Mutations in a minibinder against a Brachyspira PepSY-like protein

The target is a putative beta-lactamase-inhibitor-like PepSY-like domain-containing protein from Brachyspira.

Target sequence: MTNSLNLFIKITPSQLPENIRRFIASNYSKAKIVYIDKVKDQYEIKLSNGTYINFDKNGAWNYISSDDKLSENILPKTIASKIKNIMKKYNNAYVFEISKRIEFYRIRLTNSLEICIKNNGQLIIA

Starting binder sequence: NPFPDLKLYKFLLKAYHAYKIFLSKNAGLGVTIDDFLASQKAQGINVDKEKFEKFVAFMRKEEQ

Structure prediction before any mutation:
């Protein structure tokens, strides 16, 4: 037996939930999946372009980071628009890390700025 | 955020994700953070233990 402790399940790309496969195909069509692991009820995925994504049991991402720029298009439209407006004030900064929490997103930029924004688009002032 | 240097932050972040993969690949073997750091050093990657342990704690707090 492979010492599967119910905490780690190794799976192939075809065994991923369909909505996870669609998300990757839609947003990272030029990248290949280089690592998949199921840890408890979470899916941890690494892509060939240096992107790392965690999906919850329902196939919704809750963490994403990349070696390079993350597209704001993976965020809800209202939140993406506010991030684009904020970034107009900063030279050449880009988003490289996003965490989805229950009530807000935490978004980290290359200029060391961390933006916390509620699901309804309201900024959380630190 | 205790890691304001972007270059260091990105380096530690990549190491952290490699560490999670290392733990997954070696599940059930009782591997330690020192085993991971040694594995990285064997690949020519020198990760400062004290900074990495602090970063791991920071990331796990962020993931909650």
């Amino acid at each position: 037996m492979t010492n599967s402790l119910n905490l780690f399940i190794k799976i192939t790309p075809s065994q991923l939930p369909e909505n996870i496969r669609r998300f990757i195909a839609s947003n990272y069509s030029k990248a290949k999946i280089v690592y998949i692991d199921k840890v408890k009820d979470q899916y941890e995925i690494k892509l060939s372009n240096g992107t790392y994504i965690n999906f919850d049991k329902n196939g919704a991402w809750n963490y994403i980071s990349s070696d390079d720029k993350l597209s704001e298009n993976i965020l809800p439209k209202t939140i993406a628009s506010k991030i684009k407006n904020i970034m107009k004030k900063y030279n050449n900064a880009y988003v490289f890390e996003i965490s989805k929490r229950i009530e807000f997103y935490r978004i980290r930029l290359t200029n060391s700025l961390e933006i916390c924004i509620k699901n309804n688009g309201q900024l959380i002032i630190a | 955020n205790p890691f304001p240097d972007l270059k260091l932050y990105k380096f530690l972040l990549k190491a952290y994700h490699a560490y999670k993969i290392f733990l997954s690949k070696n599940a059930g073997l009782g591997v330690t953070i020192d085993d991971f750091l040694a594995s990285q050093k064997a690949q020519g990657i020198n990760v400062d233990k004290e900074k990495f342990e602090k970063f791991v704690a920071f990331m796990r707090k962020e993931e909650q």

All structures and outcomes here are predicted by a model, and none has been measured in an experiment.

With the starting binder as the working design, what happens when S24F puts an aromatic ring in place of a small polar side chain on its first helix?

Prediction: The design ranks lower. Binder S24 forms a hydrogen bond to target D37, and with phenylalanine there the binder can no longer be placed with confidence. The ring may be hard to accommodate beside an acidic group, but without a reliable structure that is only an inference.

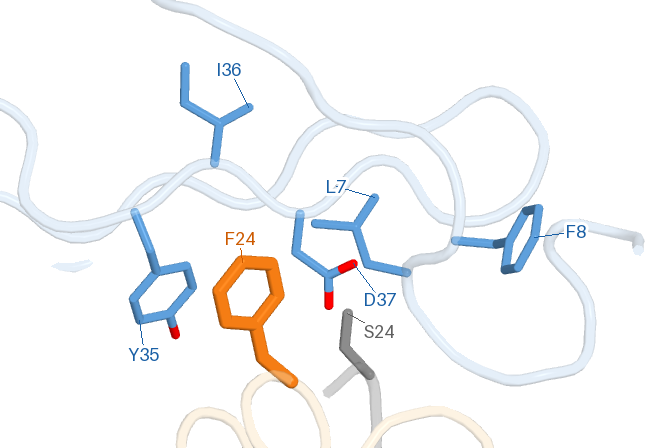
S24F with target L7, F8, Y35, I36 and D37, showing the old side chain in gray, the new one in orange and the target's residues in blue. In every panel, a dashed line is a polar contact in that particular model; some don't hold up in repeat predictions, and the text doesn't count them.

What does N1M do in the loop at the binder's amino terminus?

Prediction: The ranking hardly moves, so N1 stays. The asparagine only grazes target R108 and E114, and methionine finds no lasting partner. This end of the chain appears to contribute little with either side chain.

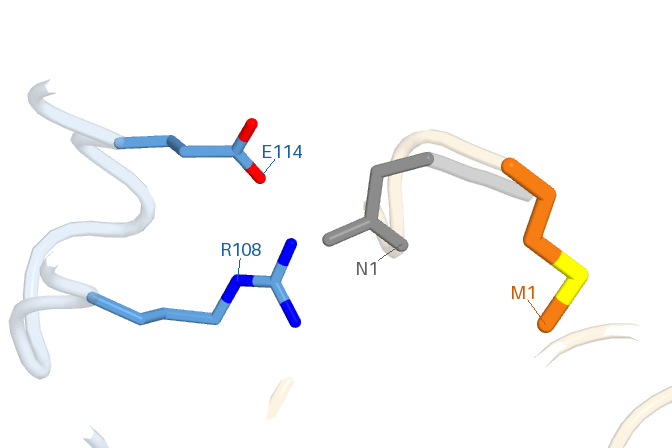
N1M with target R108 and E114.

How does the binder fare when L13Q makes the middle of its first helix more polar?

Prediction: It comes out about level with the working design. Binder L13 lightly brushes target Y63, S65, F96 and E97, whereas glutamine hydrogen-bonds to Y63 and E97. Polar groups must give up water to pair with each other, which may cancel the benefit of the new bonds. Leucine is kept.

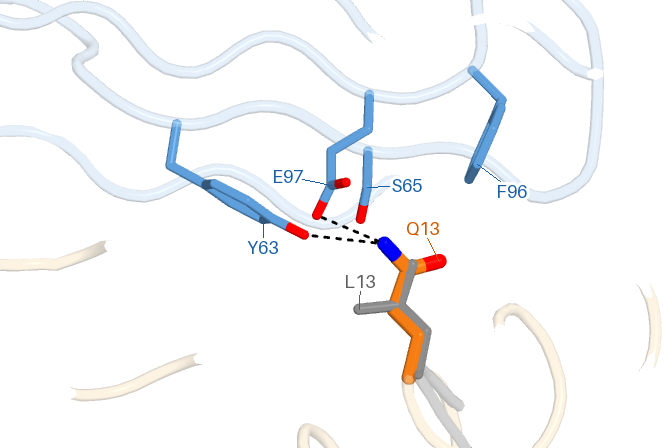
L13Q with target Y63, S65, F96 and E97.

One turn earlier on the helix, what follows from K10W?

Prediction: This mutation is expected to hurt. Binder K10 lies against target F96 and donates hydrogen bonds to target Y94 and the backbone of D67, using both its hydrocarbon stem and its amine tip. The tryptophan design yields no trustworthy complex, perhaps because a broad, rigid ring cannot do both jobs.

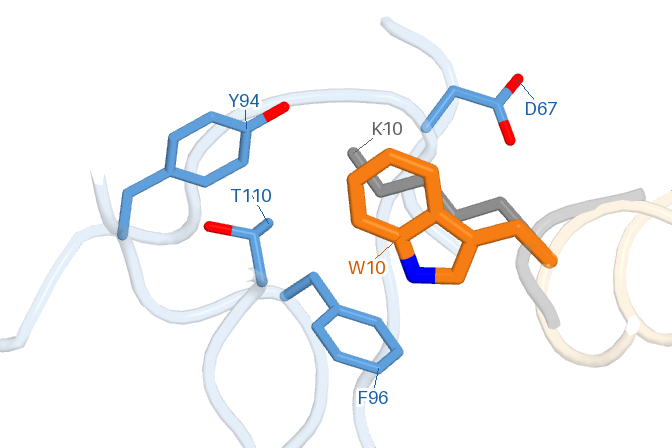
K10W with target D67, Y94, F96 and T110.

And if the same position becomes small and polar, with K10S?

Prediction: The result is a predicted loss, and the binder's placement is again uncertain. Serine can form hydrogen bonds, but it is probably too short to cross target F96 and reach Y94 as lysine does. Excess bulk therefore cannot be the only problem at this position.

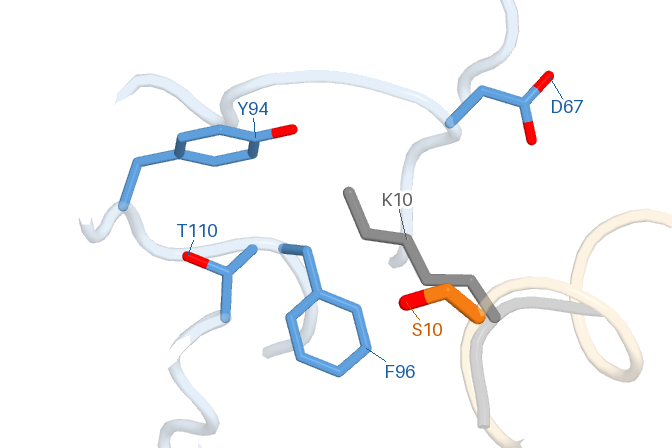
K10S with target D67, Y94, F96 and T110.

What about Y9A, which trims the neighboring binder residue to a methyl group?

Prediction: The change is computed to be unfavorable. Binder Y9 rests against target F96, E97 and R108 and hydrogen-bonds to the latter two. With alanine, no dependable binding arrangement emerges. Tyrosine seems to suit this mixed aromatic and charged patch by offering a ring and a hydroxyl together, and it stays.

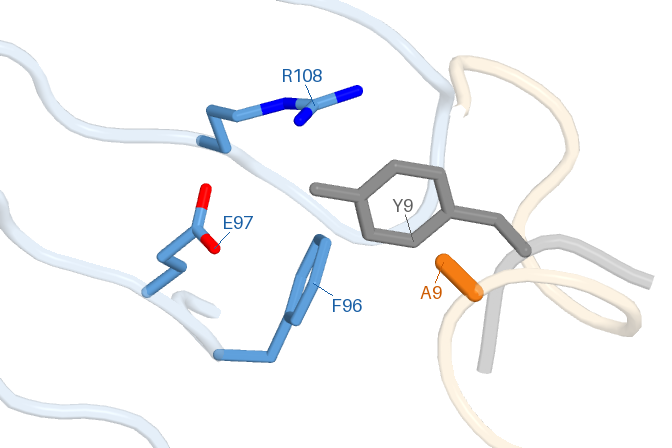
Y9A with target F96, E97 and R108.

Back at binder position 24, how does S24Y compare with the working design?

Prediction: The two rank about the same, although the binder shifts on the target. In place of the serine's hydrogen bond to target D37, tyrosine settles against target F8, K10, Y35 and I36. Binder Y16 now meets target Y52, while binder K20 gains contact with target Y35 and a salt bridge to D37.

In exchange, binder K10 loses its hydrogen bond to target Y94, binder H17 leaves target Y63, and the backbone of binder E62 releases target R101. The gains and losses plausibly cancel, and serine is retained.

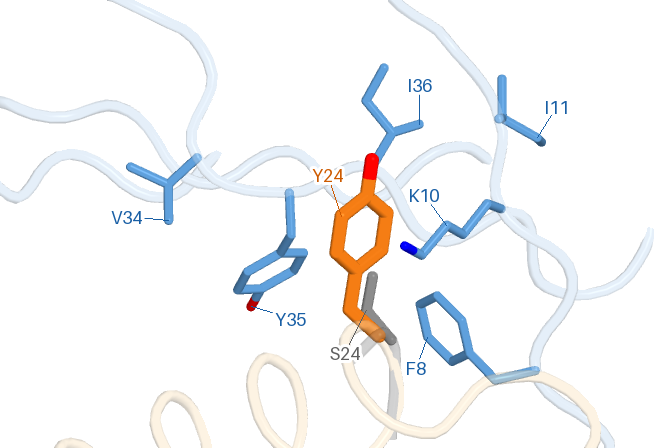
S24Y, with the old binder laid onto the new pose, beside target F8, K10, Y35 and I36.

What does a long, positively charged side chain do at binder position 13, in L13R?

Prediction: There is no appreciable change. Arginine lies along target S65 and F96 and hydrogen-bonds to the backbone of S66. Like glutamine, it engages the target more than leucine does without lifting the ranking, so added contacts alone are a poor guide. The working design is still the starting binder.

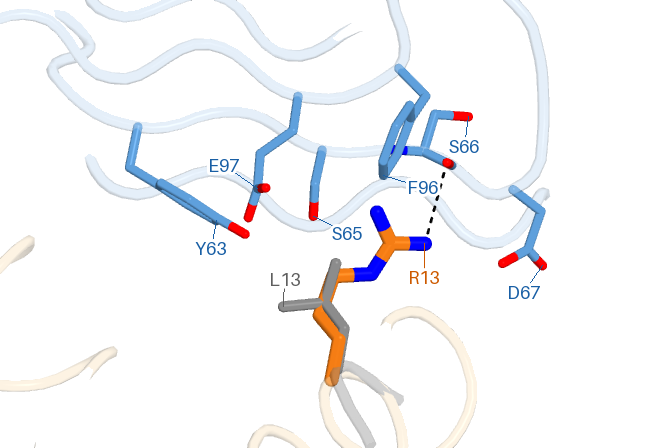
L13R with target Y63, S65, S66, D67, F96 and E97.

What comes of reversing a charge near the end of the first helix, with K25E?

Prediction: The design ranks higher and becomes the working design. Binder K25 leans on target Y35, while glutamate makes no persistent contact with the target, so the contacts do not explain the gain. One possibility is that a negative charge sits more comfortably than a positive one in the neighborhood of target K10.

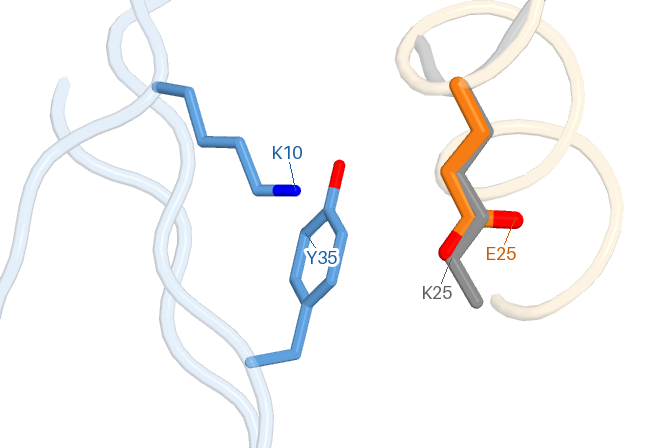
K25E with target K10 and Y35.

With E25 in place, what is the effect of K10R, which preserves the charge at binder position 10?

Prediction: It is a large predicted loss. Lysine reaches target D67, Y94 and F96, but the arginine design cannot be docked with any certainty. Positive charge is evidently not enough, and the site may need lysine's particular length and compact tip.

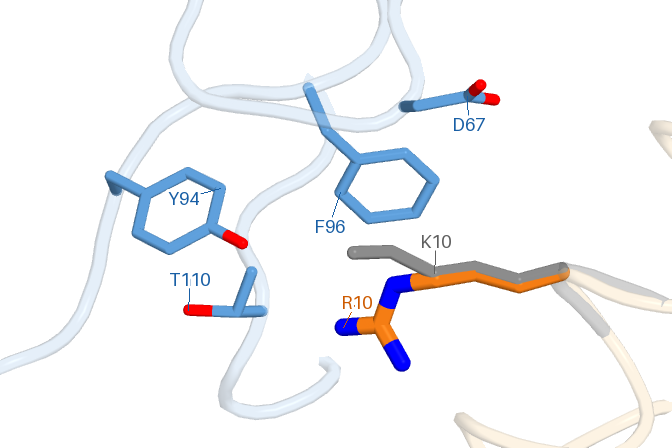
K10R, with the variant laid onto the earlier design's pose, beside target D67, Y94, F96 and T110.

Near the start of the first helix, how does the shorter, branched side chain of L6V fare?

Prediction: The mutation is expected to help, and it joins K25E in the working design. Binder L6 sits against target F96 and T110. Valine keeps both contacts and adds target S112, which suggests that its compact shape lets this end of the helix fit more closely.

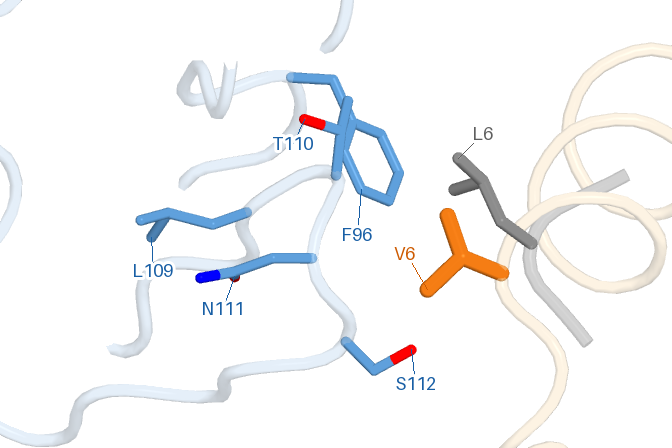
L6V with target F96, L109, T110, N111 and S112.

What does K10R do now that valine sits one turn away?

Prediction: The design again ranks far worse. In the working design, binder K10 hydrogen-bonds to target Y94 and lies against F96, and with arginine there is no reliable complex to inspect. The same outcome in both backgrounds strengthens the case for lysine itself.

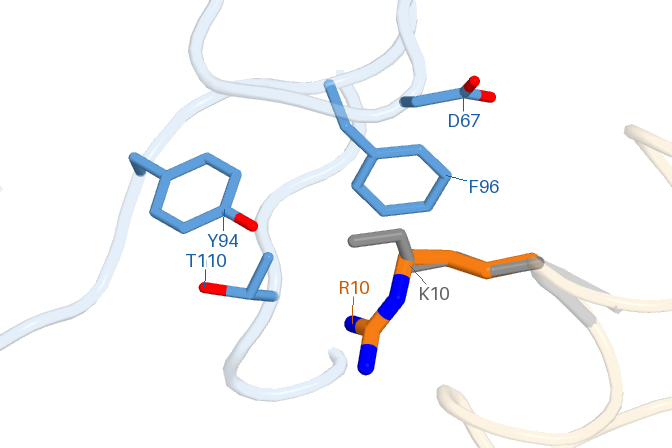
K10R in the V6 background, laid onto the earlier design's pose, with target D67, Y94, F96 and T110.

How does the same exchange play out one turn farther along, as K14R?

Prediction: The ranking is essentially unchanged, and K14 stays. Both side chains rest against target D67 and form a salt bridge with it. Unlike binder position 10, this site seems to accept either form of positive charge, so whether a mutation is conservative depends on its surroundings.

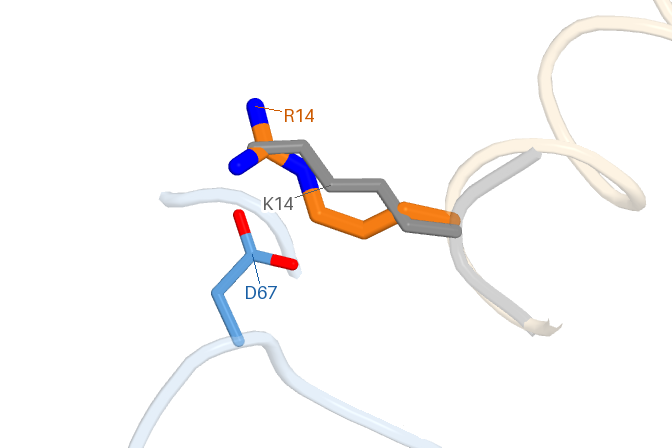
K14R with target D67.

Over on the binder's third helix, what happens when M59K trades a nonpolar side chain for a charged one?

Prediction: The change is computed to be strongly favorable, and the working design becomes L6V/K25E/M59K. Methionine only skims target Y63 and E97, whereas lysine forms a salt bridge with E97, despite coming near the positive charge of target R108.

The first helix responds too: binder L13 now presses against target E97, and binder H17 hydrogen-bonds to target Y63 and S65. A salt bridge between binder E62 and target R101 is lost. The new charge pair and the closer seating of the helix probably outweigh the costs.

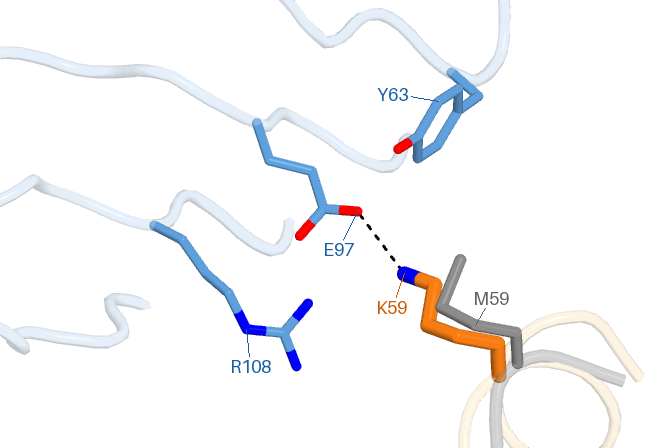
M59K with target Y63, E97 and R108.

In the loop after the first helix, what does G28E do?

Prediction: It ranks worse and is set aside. Neither residue holds a contact with the target. Elsewhere, binder L13 loses its packing against target F96 and E97, while binder K14 gains a salt bridge to target D67. Glycine allows backbone shapes that other residues resist, so replacing it may strain the loop and disturb the helix.

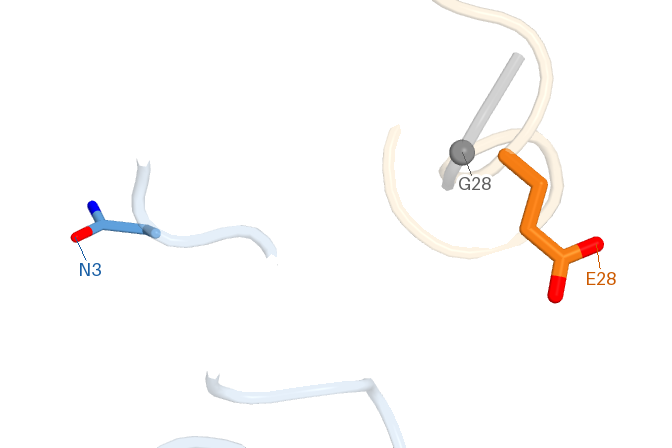
G28E with target N3.

What if leucine gives way to valine at binder position 13, in L13V?

Prediction: This is expected to hurt. In the working design, L13 fits against target F96 and E97, whereas valine makes only glancing contact with target Y63, S65 and E97. Binder K14 gains a salt bridge to target D67, which does not make up the difference. Since the longer glutamine and arginine are tolerated in the starting binder, reach may be what valine lacks.

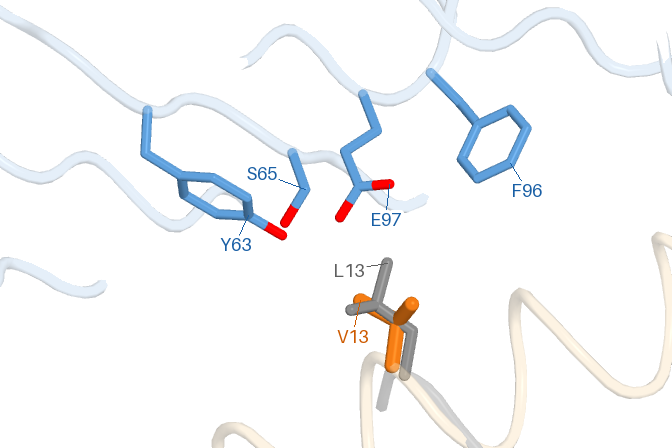
L13V with target Y63, S65, F96 and E97.

How does V6T, which swaps a methyl group for a hydroxyl, affect the design?

Prediction: It is roughly neutral, so valine remains. Threonine keeps the packing against target F96 and T110 and hydrogen-bonds to the backbone of N111 and S112. Binder K10 gains a hydrogen bond to the backbone of target D67, and binder K14 a salt bridge to that residue. Binder H17 loses its bond to target S65, and binder E62 moves clear of the like-charged target E114. The small branched shape that valine and threonine share may matter more than polarity.

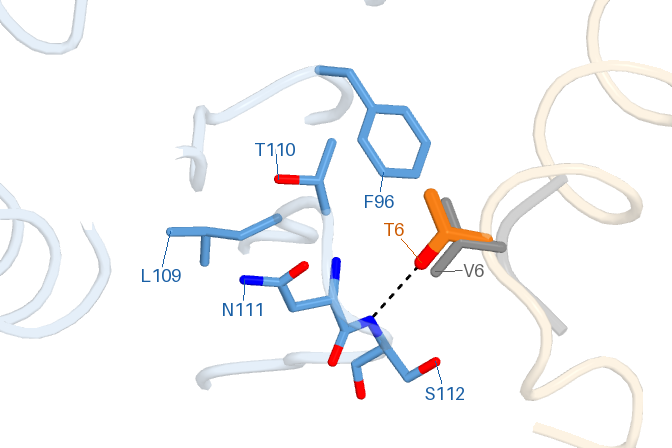
V6T with target F96, L109, T110, N111 and S112.

What happens when S24G removes the side chain at binder position 24 altogether?

Prediction: The design ranks about level, and serine is kept. Binder S24 hydrogen-bonds to target Y35 and D37, while glycine scarcely meets those residues or target F8. Binder I21 gains contact with target K46, and the backbone of binder Q64 loses a hydrogen bond to target R101. The serine's bonds appear dispensable, so their loss alone is unlikely to explain S24F.

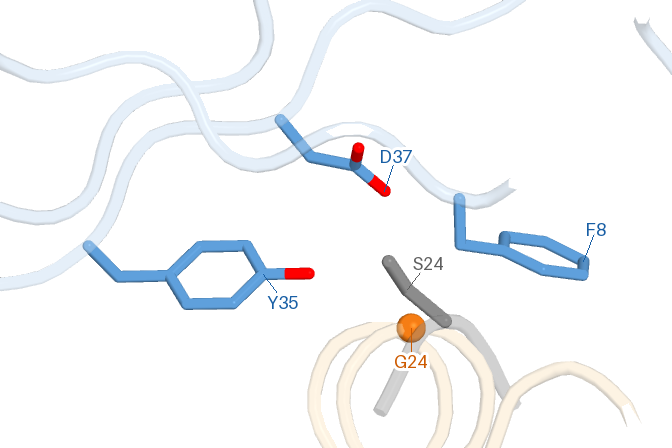
S24G with target F8, Y35 and D37.

The best design of the series is L6V/K25E/M59K, which ranks far higher than the starting binder and has a confidently predicted interface.

Final binder sequence: NPFPDVKLYKFLLKAYHAYKIFLSENAGLGVTIDDFLASQKAQGINVDKEKFEKFVAFKRKEEQ

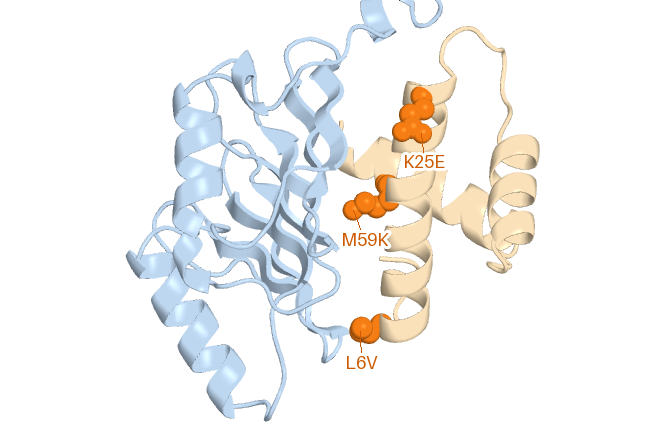
The whole final complex, with the target in pale blue, the binder in pale orange and the side chains that differ from the start as orange spheres.

What, then, does this target want from a binder? The predictions favor a helix that gathers binder positions 6, 9, 10 and 13 around target F96. Position 6 does best with a small branched residue, valine or threonine. Position 9 favors tyrosine over alanine, its ring and hydroxyl engaging target E97 and R108. Position 10 favors lysine over every replacement tried, and position 13 appears to need at least the reach of leucine.

Farther along that helix, binder H17 meets target Y52, Y63 and S65, binder K20 pairs with target E44, and binder I21 rests on target Y35, although no mutation tests these positions. On the third helix, the predictions strongly favor lysine at binder position 59, opposite target E97, while the untested binder E62 pairs with target R106 and R108. Glutamate is preferred to lysine at binder position 25, even without a direct partner.

Binder positions 1, 14 and 24 allow some variation. The predictions argue against replacing K10, even with arginine, and against alanine at position 9, valine at 13, phenylalanine at 24 and glutamate in place of the loop glycine at 28.